# Minibinder against glutamine–fructose-6-phosphate aminotransferase: a substitution-by-substitution walk-through

The target is glutamine–fructose-6-phosphate aminotransferase [isomerizing], the enzyme that feeds the hexosamine pathway, and the chain shown may be one domain of it. The binder is a 67-residue minibinder.

Target sequence: MTQQQPPTSQERRNATRRSKHPYHMYDAIQRQPQAMAEMLTKHADRVTKVAATIKGKRRLYLVGIGTSWHAALVGEYWFRRMAPNSLEVQAWHSFEFHSYPPKVGPDDAVLVISHRGTKTYSFLALEQAKAAGAYTISITSNQPGQRIQVADDVLNTVDAEVSAAFTISYTSALMVLGMLASALTEEGSDRAAANAGLAKVPEVAGRVLSGGDSIREAADRFQDRKRFICVAAGPNTANAYEVALKMKETSRADSEGFHVEQLLHGPFCEVDGHCLVTLVAPPGPGYYRALDVARASAAVEAPVWALVQEGDTRLSAEATEAYHLPAVEELWSPLTYVLPLQLFTYYLSLARGTQPDLFQQDNAKQAAAKTHYDL

Starting binder sequence: SKAKKMVKFAMRLIKAYNEDEDTDEIFDEMEKELSDDEVEQVGILAYQNIGVNDEEYIERQVRKLGY

This is the structural model for those sequences.
């Protein structure tokens, strides 16, 4: 396992605006395999204790905004499949949790995901949960705002991400959620299998990122599409939402994520040759529906970029282009399949002449608009 | 106050980032006044608000850090 050194004090002080590749977003993307490996040990004992406390609760709420809401959706999938059936699990957007709240009390656990800990509705949601007597957890950066730290347990991940287009903070939060879900799995062969699968992810992630040149070439080839659609199913559904969000943040792309079935129930009527359709298609129940989308897209002359497991032949033959990932269980595939999506998004931003790090704050109109909203 | 210092440093960093100026002196001063984590918080806040020239807005962002 390769261990990446944290930046020195001087390197942090010189985190400066970058005008060319590599931007800070690229550096964050490339550090993910090492950060994933580090997460496996960073909180090992605390994860066990936190999971034991959650197991004693009737209900777990997973709460977040933006990228952290997408992490909550992945976490919801994992906990529903791996935790005891007696534990009710719900993902909530932080605004809804605060402003249109569910019932919360001492029999509940509330886990808030907020990388910097400065998102208003996320720390308000946490404070409400604590005041209601719930067991509270936060997953956050190494330099969080003070208000997210009032949780009963604080699980730090990585240093505050310099790029405003979050990547490593997403996958490091997912690693913590995956470790918690594994600890909630019944002791024995099922937990051992869950842990073994998760432990493979850092090495697989490194291999995924080593193919970045072909992802850059795909982004260059498709840079002129007018609309970017990503679809997925199962545990990767939130990754379709996540890549669409990243494309807006980095290049202002007209992008949308769908559940693969939801695309077909109306939205497919808009699909034509001006679109790029991206399919997140590991082996699993969603694979064959992704094949249908590839064929339907070909019929309307929409190009298809497919993310598939190595050895895939069927979808690879139907897609305009395929990226083959090393094998991983579908359960853990959100941690690896998001990586080519992040790289594609990064390289799309470069191809379109945008700056991926700044949340469009180098655009004067976007900067002016931001002063009217406090996130 | 610490909040006022952080706002002042953030505004200086935003100006320096926009003008492609060396930030070493600003960071040297921050390290004398703030903890390592606080220096990082201010640096990130400034970088991610690079287009902002509204001190009142930056003050609100510093308050959201808890200062």
């Amino acid at each position: 396992m390769t261990q990446q050194q944290p930046p020195t004090s001087q390197e942090r002080r010189n985190a400066t605006r970058r005008s060319k590749h590599p931007y800070h977003m690229y550096d964050a993307i490339q550090r993910q395999p090492q950060a994933m490996a580090e997460m496996l040990t960073k909180h090992a004992d605390r994860v066990t204790k936190v999971a034991a406390t959650i197991k004693g609760k009737r209900r777990l709420y997973l709460v977040g905004i933006g990228t952290s809401w997408h992490a909550a959706l992945v976490g919801e999938y994992w906990f529903r499949r791996m935790a005891p059936n007696s534990l009710e699990v719900q993902a909530w957007h932080s605004f809804e949790f605060h402003s249109y709240p569910p019932k919360v009390g001492p029999d509940d656990a509330v886990l808030v995901i907020s990388h910097r800990g400065t998102k208003t509705y996320s720390f308000l949601a946490l404070e409400q949960a604590k005041a209601a007597g719930a067991y509270t957890i936060s997953i956050t950066s190494n330099q969080p705002g003070q208000r997210i730290q009032v949780a009963d347990d604080v699980l730090n991940t990585v240093d505050a991400e310099v790029s405003a287009a979050f990547t490593i903070s997403y996958t490091s939060a997912l690693m913590v959620l995956g470790m918690l879900a594994s600890a909630l799995t019944e002791e024995g062969s099922d937990r051992a299998a869950a842990n073994a699968g998760l432990a493979k992810v850092p090495e697989v992630a490194g291999r995924v990122l080593s193919g970045g040149d072909s992802i850059r070439e795909a982004a260059d080839r498709f840079q002129d599409r007018k609309r970017f659609i990503c679809v997925a199913a199962g545990p990767n559904t939130a990754n379709a939402y996540e890549v669409a969000l990243k494309m807006k943040e980095t290049s202002r792309a007209d992008s949308e994520g769908f559940h693969v079935e939801q695309l077909l129930h109306g939205p497919f009527c808009e699909v034509d040759g001006h679109c790029l359709v991206t399919l997140v298609a590991p082996p699993g129940p969603g694979y064959y529906r992704a094949l249908d989308v590839a064929r339907a897209s070909a019929a309307v002359e929409a190009p298809v970029w497919a993310l598939v497991q190595e050895g895939d032949t069927r979808l690879s033959a139907e897609a305009t282009e395929a990226y083959h990932l090393p094998a991983v269980e579908e359960l853990w595939s959100p941690l690896t399949y998001v990586l080519p999506l992040q790289l594609f998004t990064y390289y799309l931003s470069l191809a379109r002449g945008t700056q991926p790090d700044l949340f469009q704050q180098d655009n004067a109109k976007q900067a002016a608009a931001k002063t009217h909203y406090d996130l | 106050s610490k909040a006022k210092k952080m706002v002042k440093f953030a505004m200086r960093l935003i100006k320096a980032y926009n003008e492609d100026e060396d930030t070493d002196e600003i960071f040297d001063e921050m390290e004398k006044e703030l903890s390592d984590d606080e220096v990082e918080q201010v640096g990130i806040l400034a970088y991610q608000n690079i287009g902002v020239n509204d001190e009142e807005y930056i003050e609100r962002q510093v308050r959201k850090l808890g200062y």

All the structures and effects below come from computational models, and nobody has yet checked them in an experiment.

The site on the target is mixed. One end is basic, with R12 and R13 on a helix and R17 in the loop after it. The middle has less polar spots at V162 and L358. The far end has K370 and T371 on a helix, then D374 in the tail. Polar loops around R116, Q143 and P144 line one edge.

The binder meets this with four helices. Y17 on helix 1 reaches A15 and T16. On helix 2, F27, D28 and E31 gather around R13. Helix 3 runs through the middle with E40, Q41, I44, Y47, Q48, N49 and I50. Helix 4 brings Y57, R60, Q61, K64 and L65 to the far end. Each candidate below is one or two substitutions made on the working design, which is the best design so far.

## 1. E31F/K64E

E31 sits on the binder's helix 2, where it makes a hydrogen bond to target S9 and a salt bridge with R13. K64, on helix 4, packs against T118 and F123. The candidate swaps the first for a large aromatic and reverses the charge of the second.

The pair is predicted to destabilize the complex, so the working design stays as it is. F31 makes only slight contact with P7, and both the S9 and R13 interactions are gone. E64 loses its packing and ends up near D374, which carries the same charge. A likely reason is the loss of an acid that was paired with a basic residue, but the two substitutions came together and the blame can't be divided.

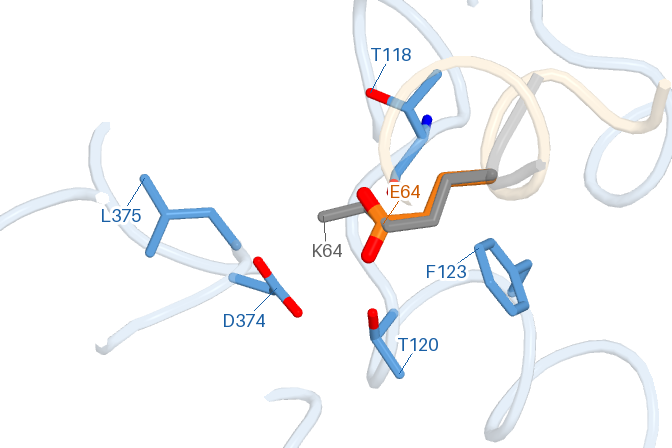
Close-up of K64E with target residues T118, T120, F123, D374 and L375; the old side chain is gray, the new one orange and the target blue. These views use one predicted model apiece and draw its polar contacts as dashes; the text follows the consensus of the predictions, so the two can differ.

## 2. Y67F

Y67 is the binder's last residue, in a loop after helix 4, and it only grazes target Q146. The substitution removes the hydroxyl and keeps the ring.

This one is predicted to leave the stability of the complex about where it was, and Y67 stays in the working design. F67 touches Q146 just as lightly. With so little contact on either side of the change, a small effect is what one would expect.

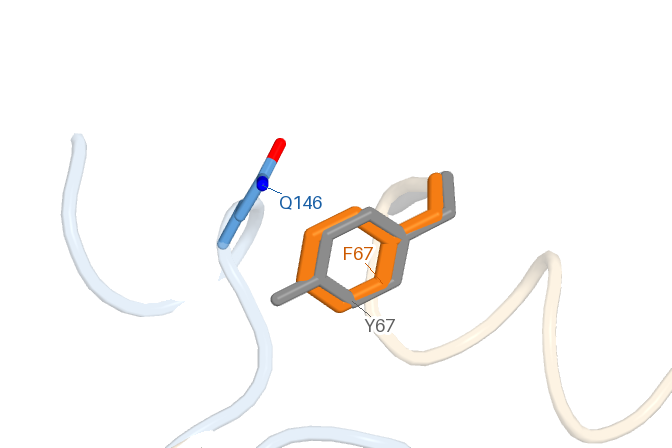
Close-up of Y67F with target residue Q146.

## 3. F27Y/Y57I

F27, on helix 2, packs on target R13. Y57, on helix 4, packs on K370 and T371 at the opposite end of the site. The candidate adds a hydroxyl at the first position and replaces an aromatic ring with a branched aliphatic chain at the second.

Together they are predicted to destabilize the complex, and neither is carried forward. Y27 still packs on R13, while I57 keeps T371 but loses K370. Elsewhere, E40 no longer packs on R12, and the backbone of Q48 loses its hydrogen bond to K370. The smaller footprint at 57 may contribute, but this pair can't show which substitution matters.

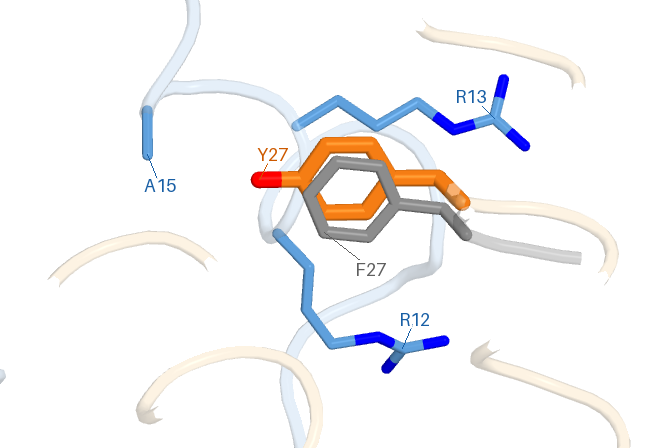
Close-up of F27Y with target residues R12, R13 and A15.

## 4. Q41N

Q41 is on helix 3, facing the polar loop, and its side chain hydrogen-bonds to the backbone of target P144. Asparagine carries the same amide on a shorter chain.

The predicted stability hardly moves, so Q41 remains. N41 hydrogen-bonds to R116 and to the backbone of Q143 instead. Meanwhile Q48 gives up its own hydrogen bond to R116, and E40 loses its packing on R12. One polar arrangement seems to be traded for another of similar worth.

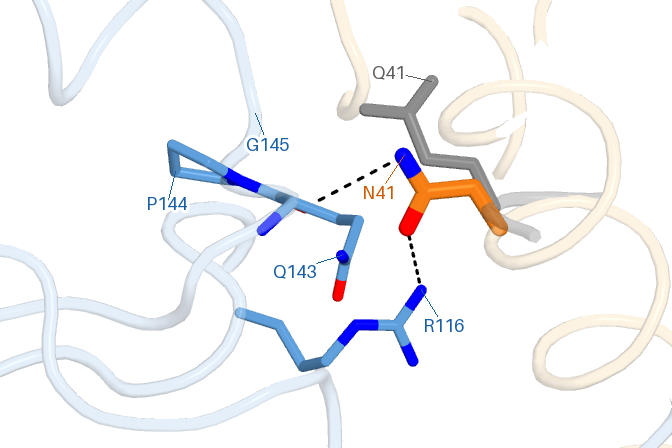
Close-up of Q41N with target residues R116, Q143, P144 and G145.

## 5. E40Y

E40, also on helix 3, is in a mixed position. It forms a salt bridge with target R12 and packs on R12 and Q143, but it also lies close to D159, another acid. The substitution gives up the charge for a large aromatic side chain with a hydroxyl.

The candidate is predicted to stabilize the complex, and E40Y becomes part of the working design. Y40 packs on R12, Q143, D159 and A160, and its side chain hydrogen-bonds to the backbone of A160. Nearby, D36 now packs on R12 and Y17 on A15. Since this is a single substitution, the gain belongs to it. The probable reason is that a larger, uncharged side chain covers more surface without setting one acid beside another.

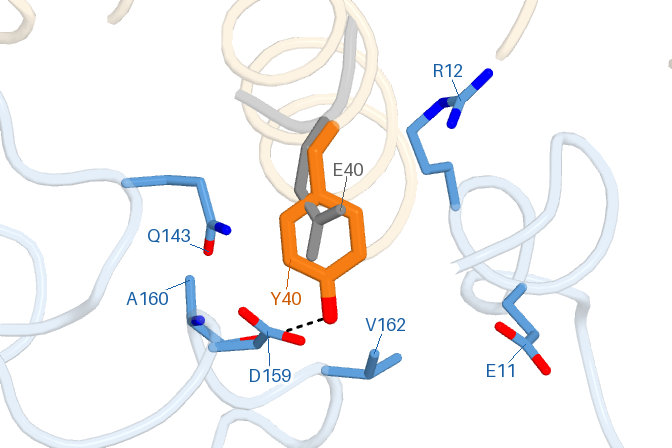
Close-up of E40Y with target residues E11, R12, Q143, D159, A160 and V162.

## 6. G51Y

G51 is near the end of helix 3. Having no side chain, it does little more than brush against target Q361 and A367. Tyrosine puts a large aromatic group there.

Again the complex is predicted to be stabilized, and G51Y joins E40Y in the working design. Y51 hydrogen-bonds to R17 and packs on L358, Q361 and D362, while its backbone hydrogen-bonds to Q361. There is some cost next door, where I50 loses its packing on R17 and L358. The likeliest explanation is simple size, since a side chain now fills a place where there was none.

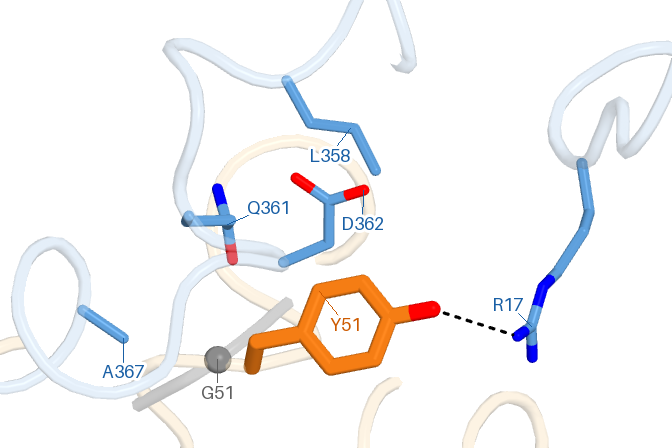
Close-up of G51Y with target residues R17, L358, Q361, D362 and A367.

## 7. F27Y/Y47F

F27 packs on target R13 from helix 2. Y47 is in the middle of helix 3 and packs on T16, R17, H24, V162 and L358. Its hydroxyl has no hydrogen bond to the target in the model. The candidate adds a hydroxyl at 27 and removes one at 47.

The pair is predicted to stabilize the complex, and both substitutions enter the working design. Y27 now packs on R12 as well as R13 and hydrogen-bonds to the backbone of R12. F47 keeps all of its earlier contacts and adds A15 and D357. A plausible reading is that a hydroxyl helps where it finds a partner and is no loss where it had none. The two were not tested separately, so the credit is shared. F27Y was also in candidate 3, which fared worse, so its effect may depend on what accompanies it.

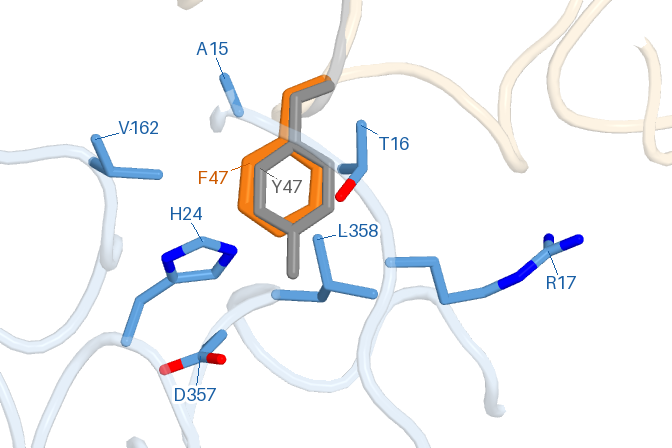
Close-up of Y47F with target residues A15, T16, R17, H24, V162, D357 and L358.

## 8. N18L/V52I

N18, at the end of helix 1, lightly touches target R17. V52, at the end of helix 3, has loose contact with Q361, A367, K370 and T371. Both substitutions add greasy bulk.

The complex is predicted to be about as stable as before, and the working design is unchanged. L18 touches R17 no more than N18 did. I52 packs properly on A367 and K370, but the hydrogen bonds to K370 from the Q48 backbone and from N49 disappear. The new packing may simply be paying for the lost polar contacts.

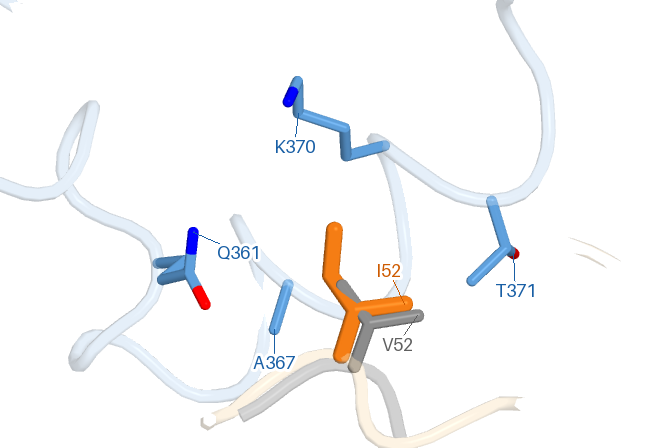
Close-up of V52I with target residues Q361, A367, K370 and T371.

## 9. V52I

Here the same substitution at V52 is made alone, starting from the same loose contacts with target Q361, A367, K370 and T371.

No real shift in stability is predicted, and V52 stays. I52 packs on A367 and K370 as before, and the same two hydrogen bonds to K370 are lost, along with the packing of I50 on R17. This fits the trade suggested for candidate 8, now without N18L in the picture.

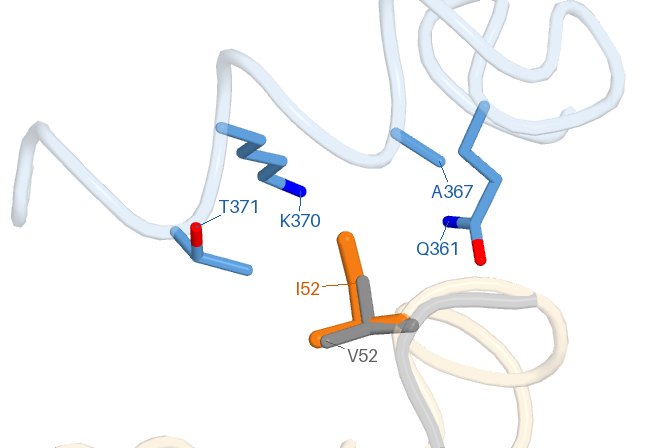
Close-up of V52I, made alone, with target residues Q361, A367, K370 and T371.

## 10. F47L/Y51K

This candidate changes two aromatics on helix 3. F47 packs on target A15, T16, R17, H24, V162, D357 and L358. Y51 hydrogen-bonds to R17 and packs on L358, Q361 and D362. Leucine is smaller and not aromatic, and lysine swaps a ring for a flexible, positively charged chain.

The change is predicted to destabilize the complex, so F47 and Y51 both remain. L47 keeps only T16, R17 and L358. K51 packs on Q361, D362 and A367 but loses the hydrogen bond to R17 and the contact with L358. The side chain of Y17 also shifts its hydrogen bond from the backbone of A15 to that of R17. Lost aromatic surface is the probable cause, though the pair doesn't say which position costs more.

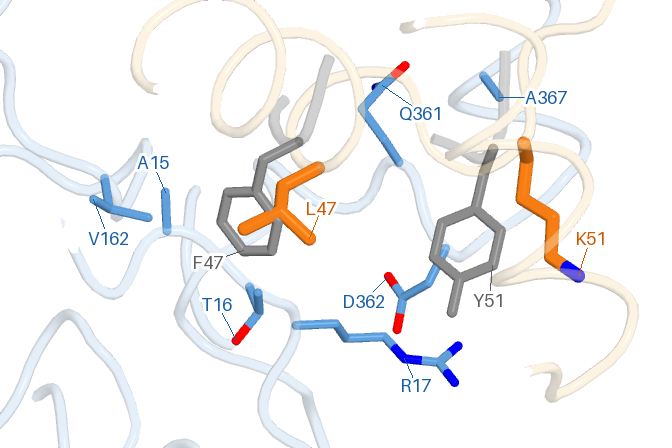
Close-up of F47L and Y51K with target residues A15, T16, R17, V162, Q361, D362 and A367.

## 11. Q41N

Q41 comes up again, now in a working design that carries four substitutions. Its side chain hydrogen-bonds to the backbone of both Q143 and P144 on the target, and it packs on Q143.

As in candidate 4, the predicted stability is about the same, and glutamine is kept. N41 hydrogen-bonds to R116 and to the backbone of Q143. Q48 gains a hydrogen bond to the backbone of E161, while D37 loses one to Q143 and Y27 no longer packs on R12. The two amides look interchangeable here, perhaps because both find polar partners in this loop.

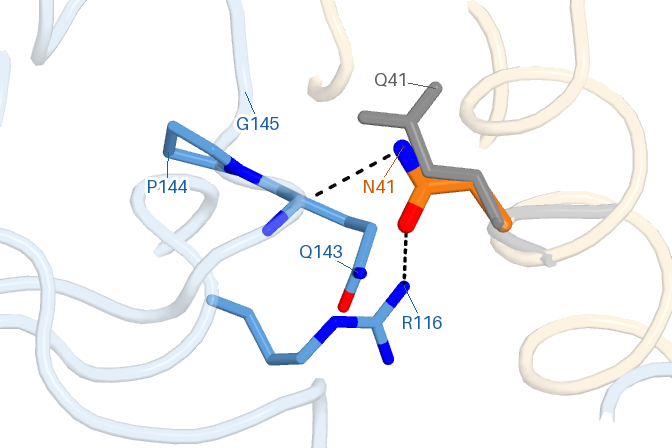
Close-up of Q41N in the later working design, with target residues R116, Q143, P144 and G145.

## 12. K5E/Y17F

K5, on helix 1, has no steady contact with the target. Y17, on the same helix, packs on T16, its side chain hydrogen-bonds to the backbone of A15, and its own backbone hydrogen-bonds to R17.

The pair is predicted to be neutral for the complex, and neither substitution is kept. E5 still meets nothing on the target. F17 loses the hydrogen bond to A15 but keeps the packing on T16 and the backbone bond to R17. The ring may matter more than the hydroxyl here, although K5E changes at the same time.

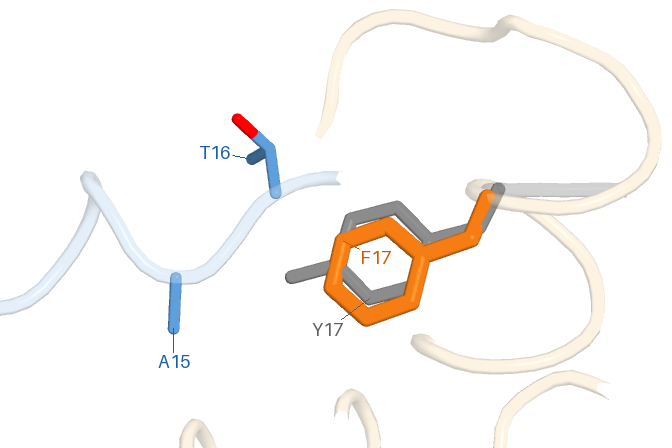
Close-up of Y17F with target residues A15 and T16.

## 13. V52I/R60E

V52 has the loose contacts already described. R60, on helix 4, forms a salt bridge with target D374, packs on it, and hydrogen-bonds to the backbone of T371. Glutamate reverses its charge.

Despite that reversal, the complex is predicted to be about equally stable, and the working design stands. I52 packs on Q361 and K370, again at the expense of the K370 hydrogen bonds from Q48 and N49. E60 sits near D374 with a like charge. Y57 gains a hydrogen bond to K370, and K64 gains one to the backbone of L375. These may offset the loss, but the contacts alone don't fully explain so mild a result.

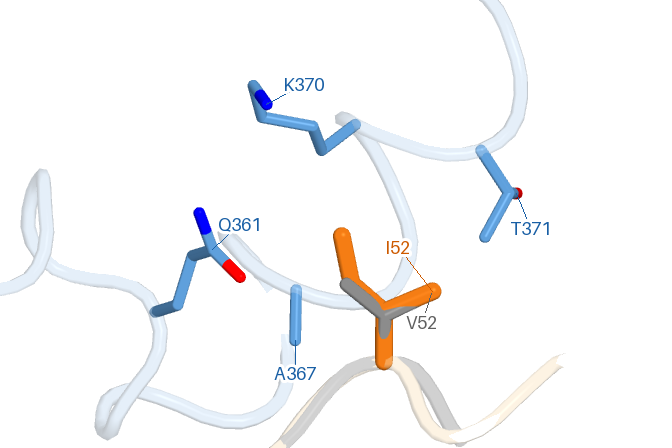
Close-up of V52I, made alongside R60E, with target residues Q361, A367, K370 and T371.

## 14. Y57H

Y57 packs on target K370 and T371 from helix 4. Histidine is also aromatic, but smaller and more polar.

The prediction is for little change in stability, and Y57 stays. H57 makes only light contact with K370, T371, Y373 and D374, while K64 picks up a hydrogen bond to T120. That new bond may make up for the weaker packing.

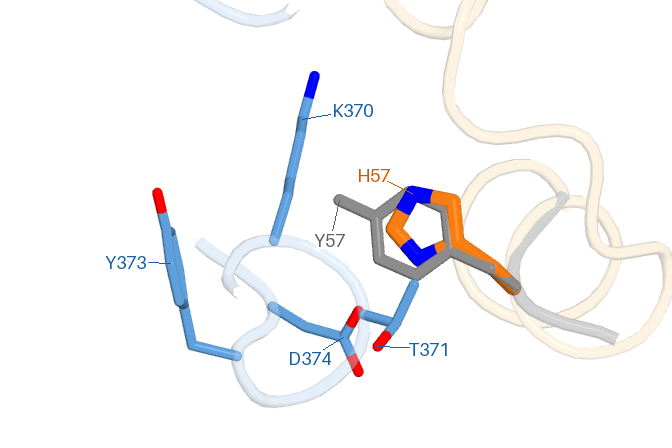
Close-up of Y57H with target residues K370, T371, Y373 and D374.

## 15. D37S

D37, on helix 3, hydrogen-bonds to target Q143 and packs on it. Serine is shorter and uncharged.

This substitution, too, is predicted to make no clear difference to the complex, and D37 is retained. S37 just touches Q143, and Y27 loses both its hydrogen bond to the backbone of R12 and its packing there. The contacts suggest a loss that the prediction doesn't show, and nothing in the model explains why.

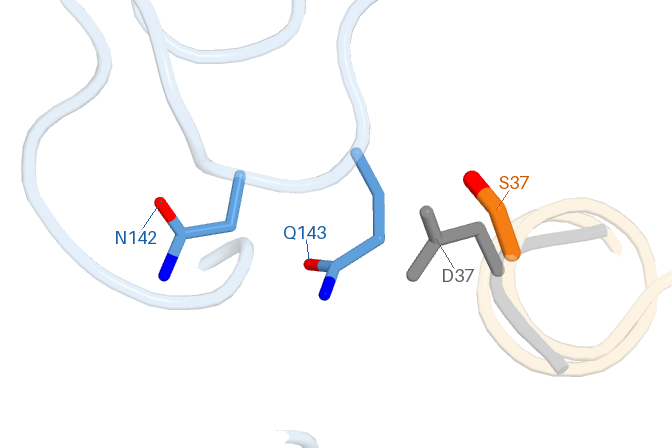
Close-up of D37S with target residues N142 and Q143.

## 16. R60L/K64S

Both positions are on helix 4. R60 has its salt bridge with target D374 and its hydrogen bond to the backbone of T371, and K64 packs on T118. The candidate removes both positive charges.

Stability is predicted to stay about level, and the working design keeps R60 and K64. L60 has no steady contact with the target, S64 still packs on T118, and Q61 loses its hydrogen bond to D374. In return, Y57 hydrogen-bonds to the backbone of Y373. Charge pairing at this end of the site may add little overall.

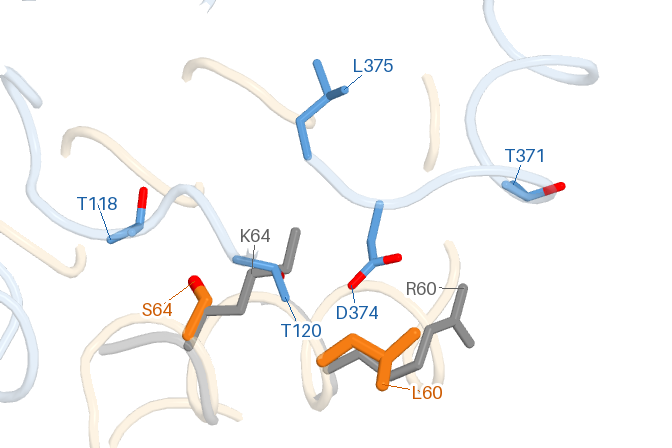
Close-up of K64S and R60L with target residues T118, T120, T371, D374 and L375.

## The best design

The best design is the one reached at candidate 7. It carries F27Y, E40Y, Y47F and G51Y, and it is predicted to be far more stable in complex than the start.

Final binder sequence: SKAKKMVKFAMRLIKAYNEDEDTDEIYDEMEKELSDDEVYQVGILAFQNIYVNDEEYIERQVRKLGY

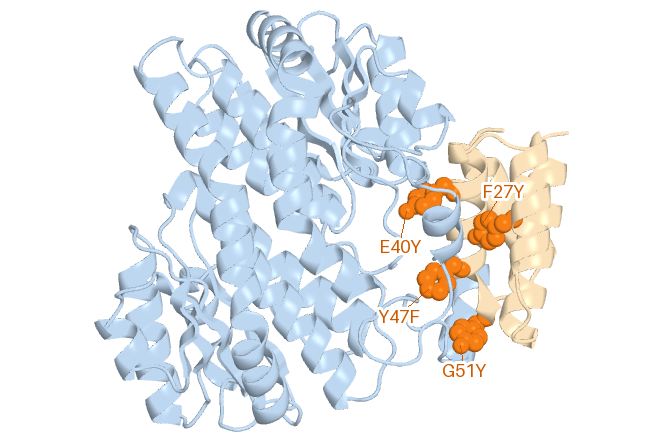
The whole final complex, with the target in pale blue, the binder in pale orange, and the side chains that differ from the start as orange spheres.

## What this target wants from a binder

The predictions favor large aromatic side chains along helix 3. The clearest cases are 40 and 51, where tyrosine was introduced alone and helped each time. At 40 it spreads over R12, Q143, D159 and A160, and at 51 it reaches R17, L358, Q361 and D362. Position 47 appears to want a phenylalanine among T16, R17, V162 and L358, though the evidence comes only from paired substitutions. Tyrosine at 27 suits the R12 and R13 end in the best design, with the same caution.

Near those arginines, acidic residues make sense. D28 and E31 both form salt bridges there, and the one candidate that removed E31 did worse, although K64E came with it. An acid beside D159 looks less useful than an aromatic.

Other positions are forgiving in the models. Glutamine and asparagine serve equally at 41, as do valine and isoleucine at 52. Histidine is tolerated at 57, serine at 37 and phenylalanine at 67. Phenylalanine at 17 and the losses of charge at 60 also pass, though only in paired candidates.

What the predictions advise against is shrinking the aromatic surface at 47 and 51 together, or giving up the acid at 31 without a good reason. They also suggest looking beyond a single new contact, since a gain such as the packing of I52 can be cancelled by hydrogen bonds lost next to it.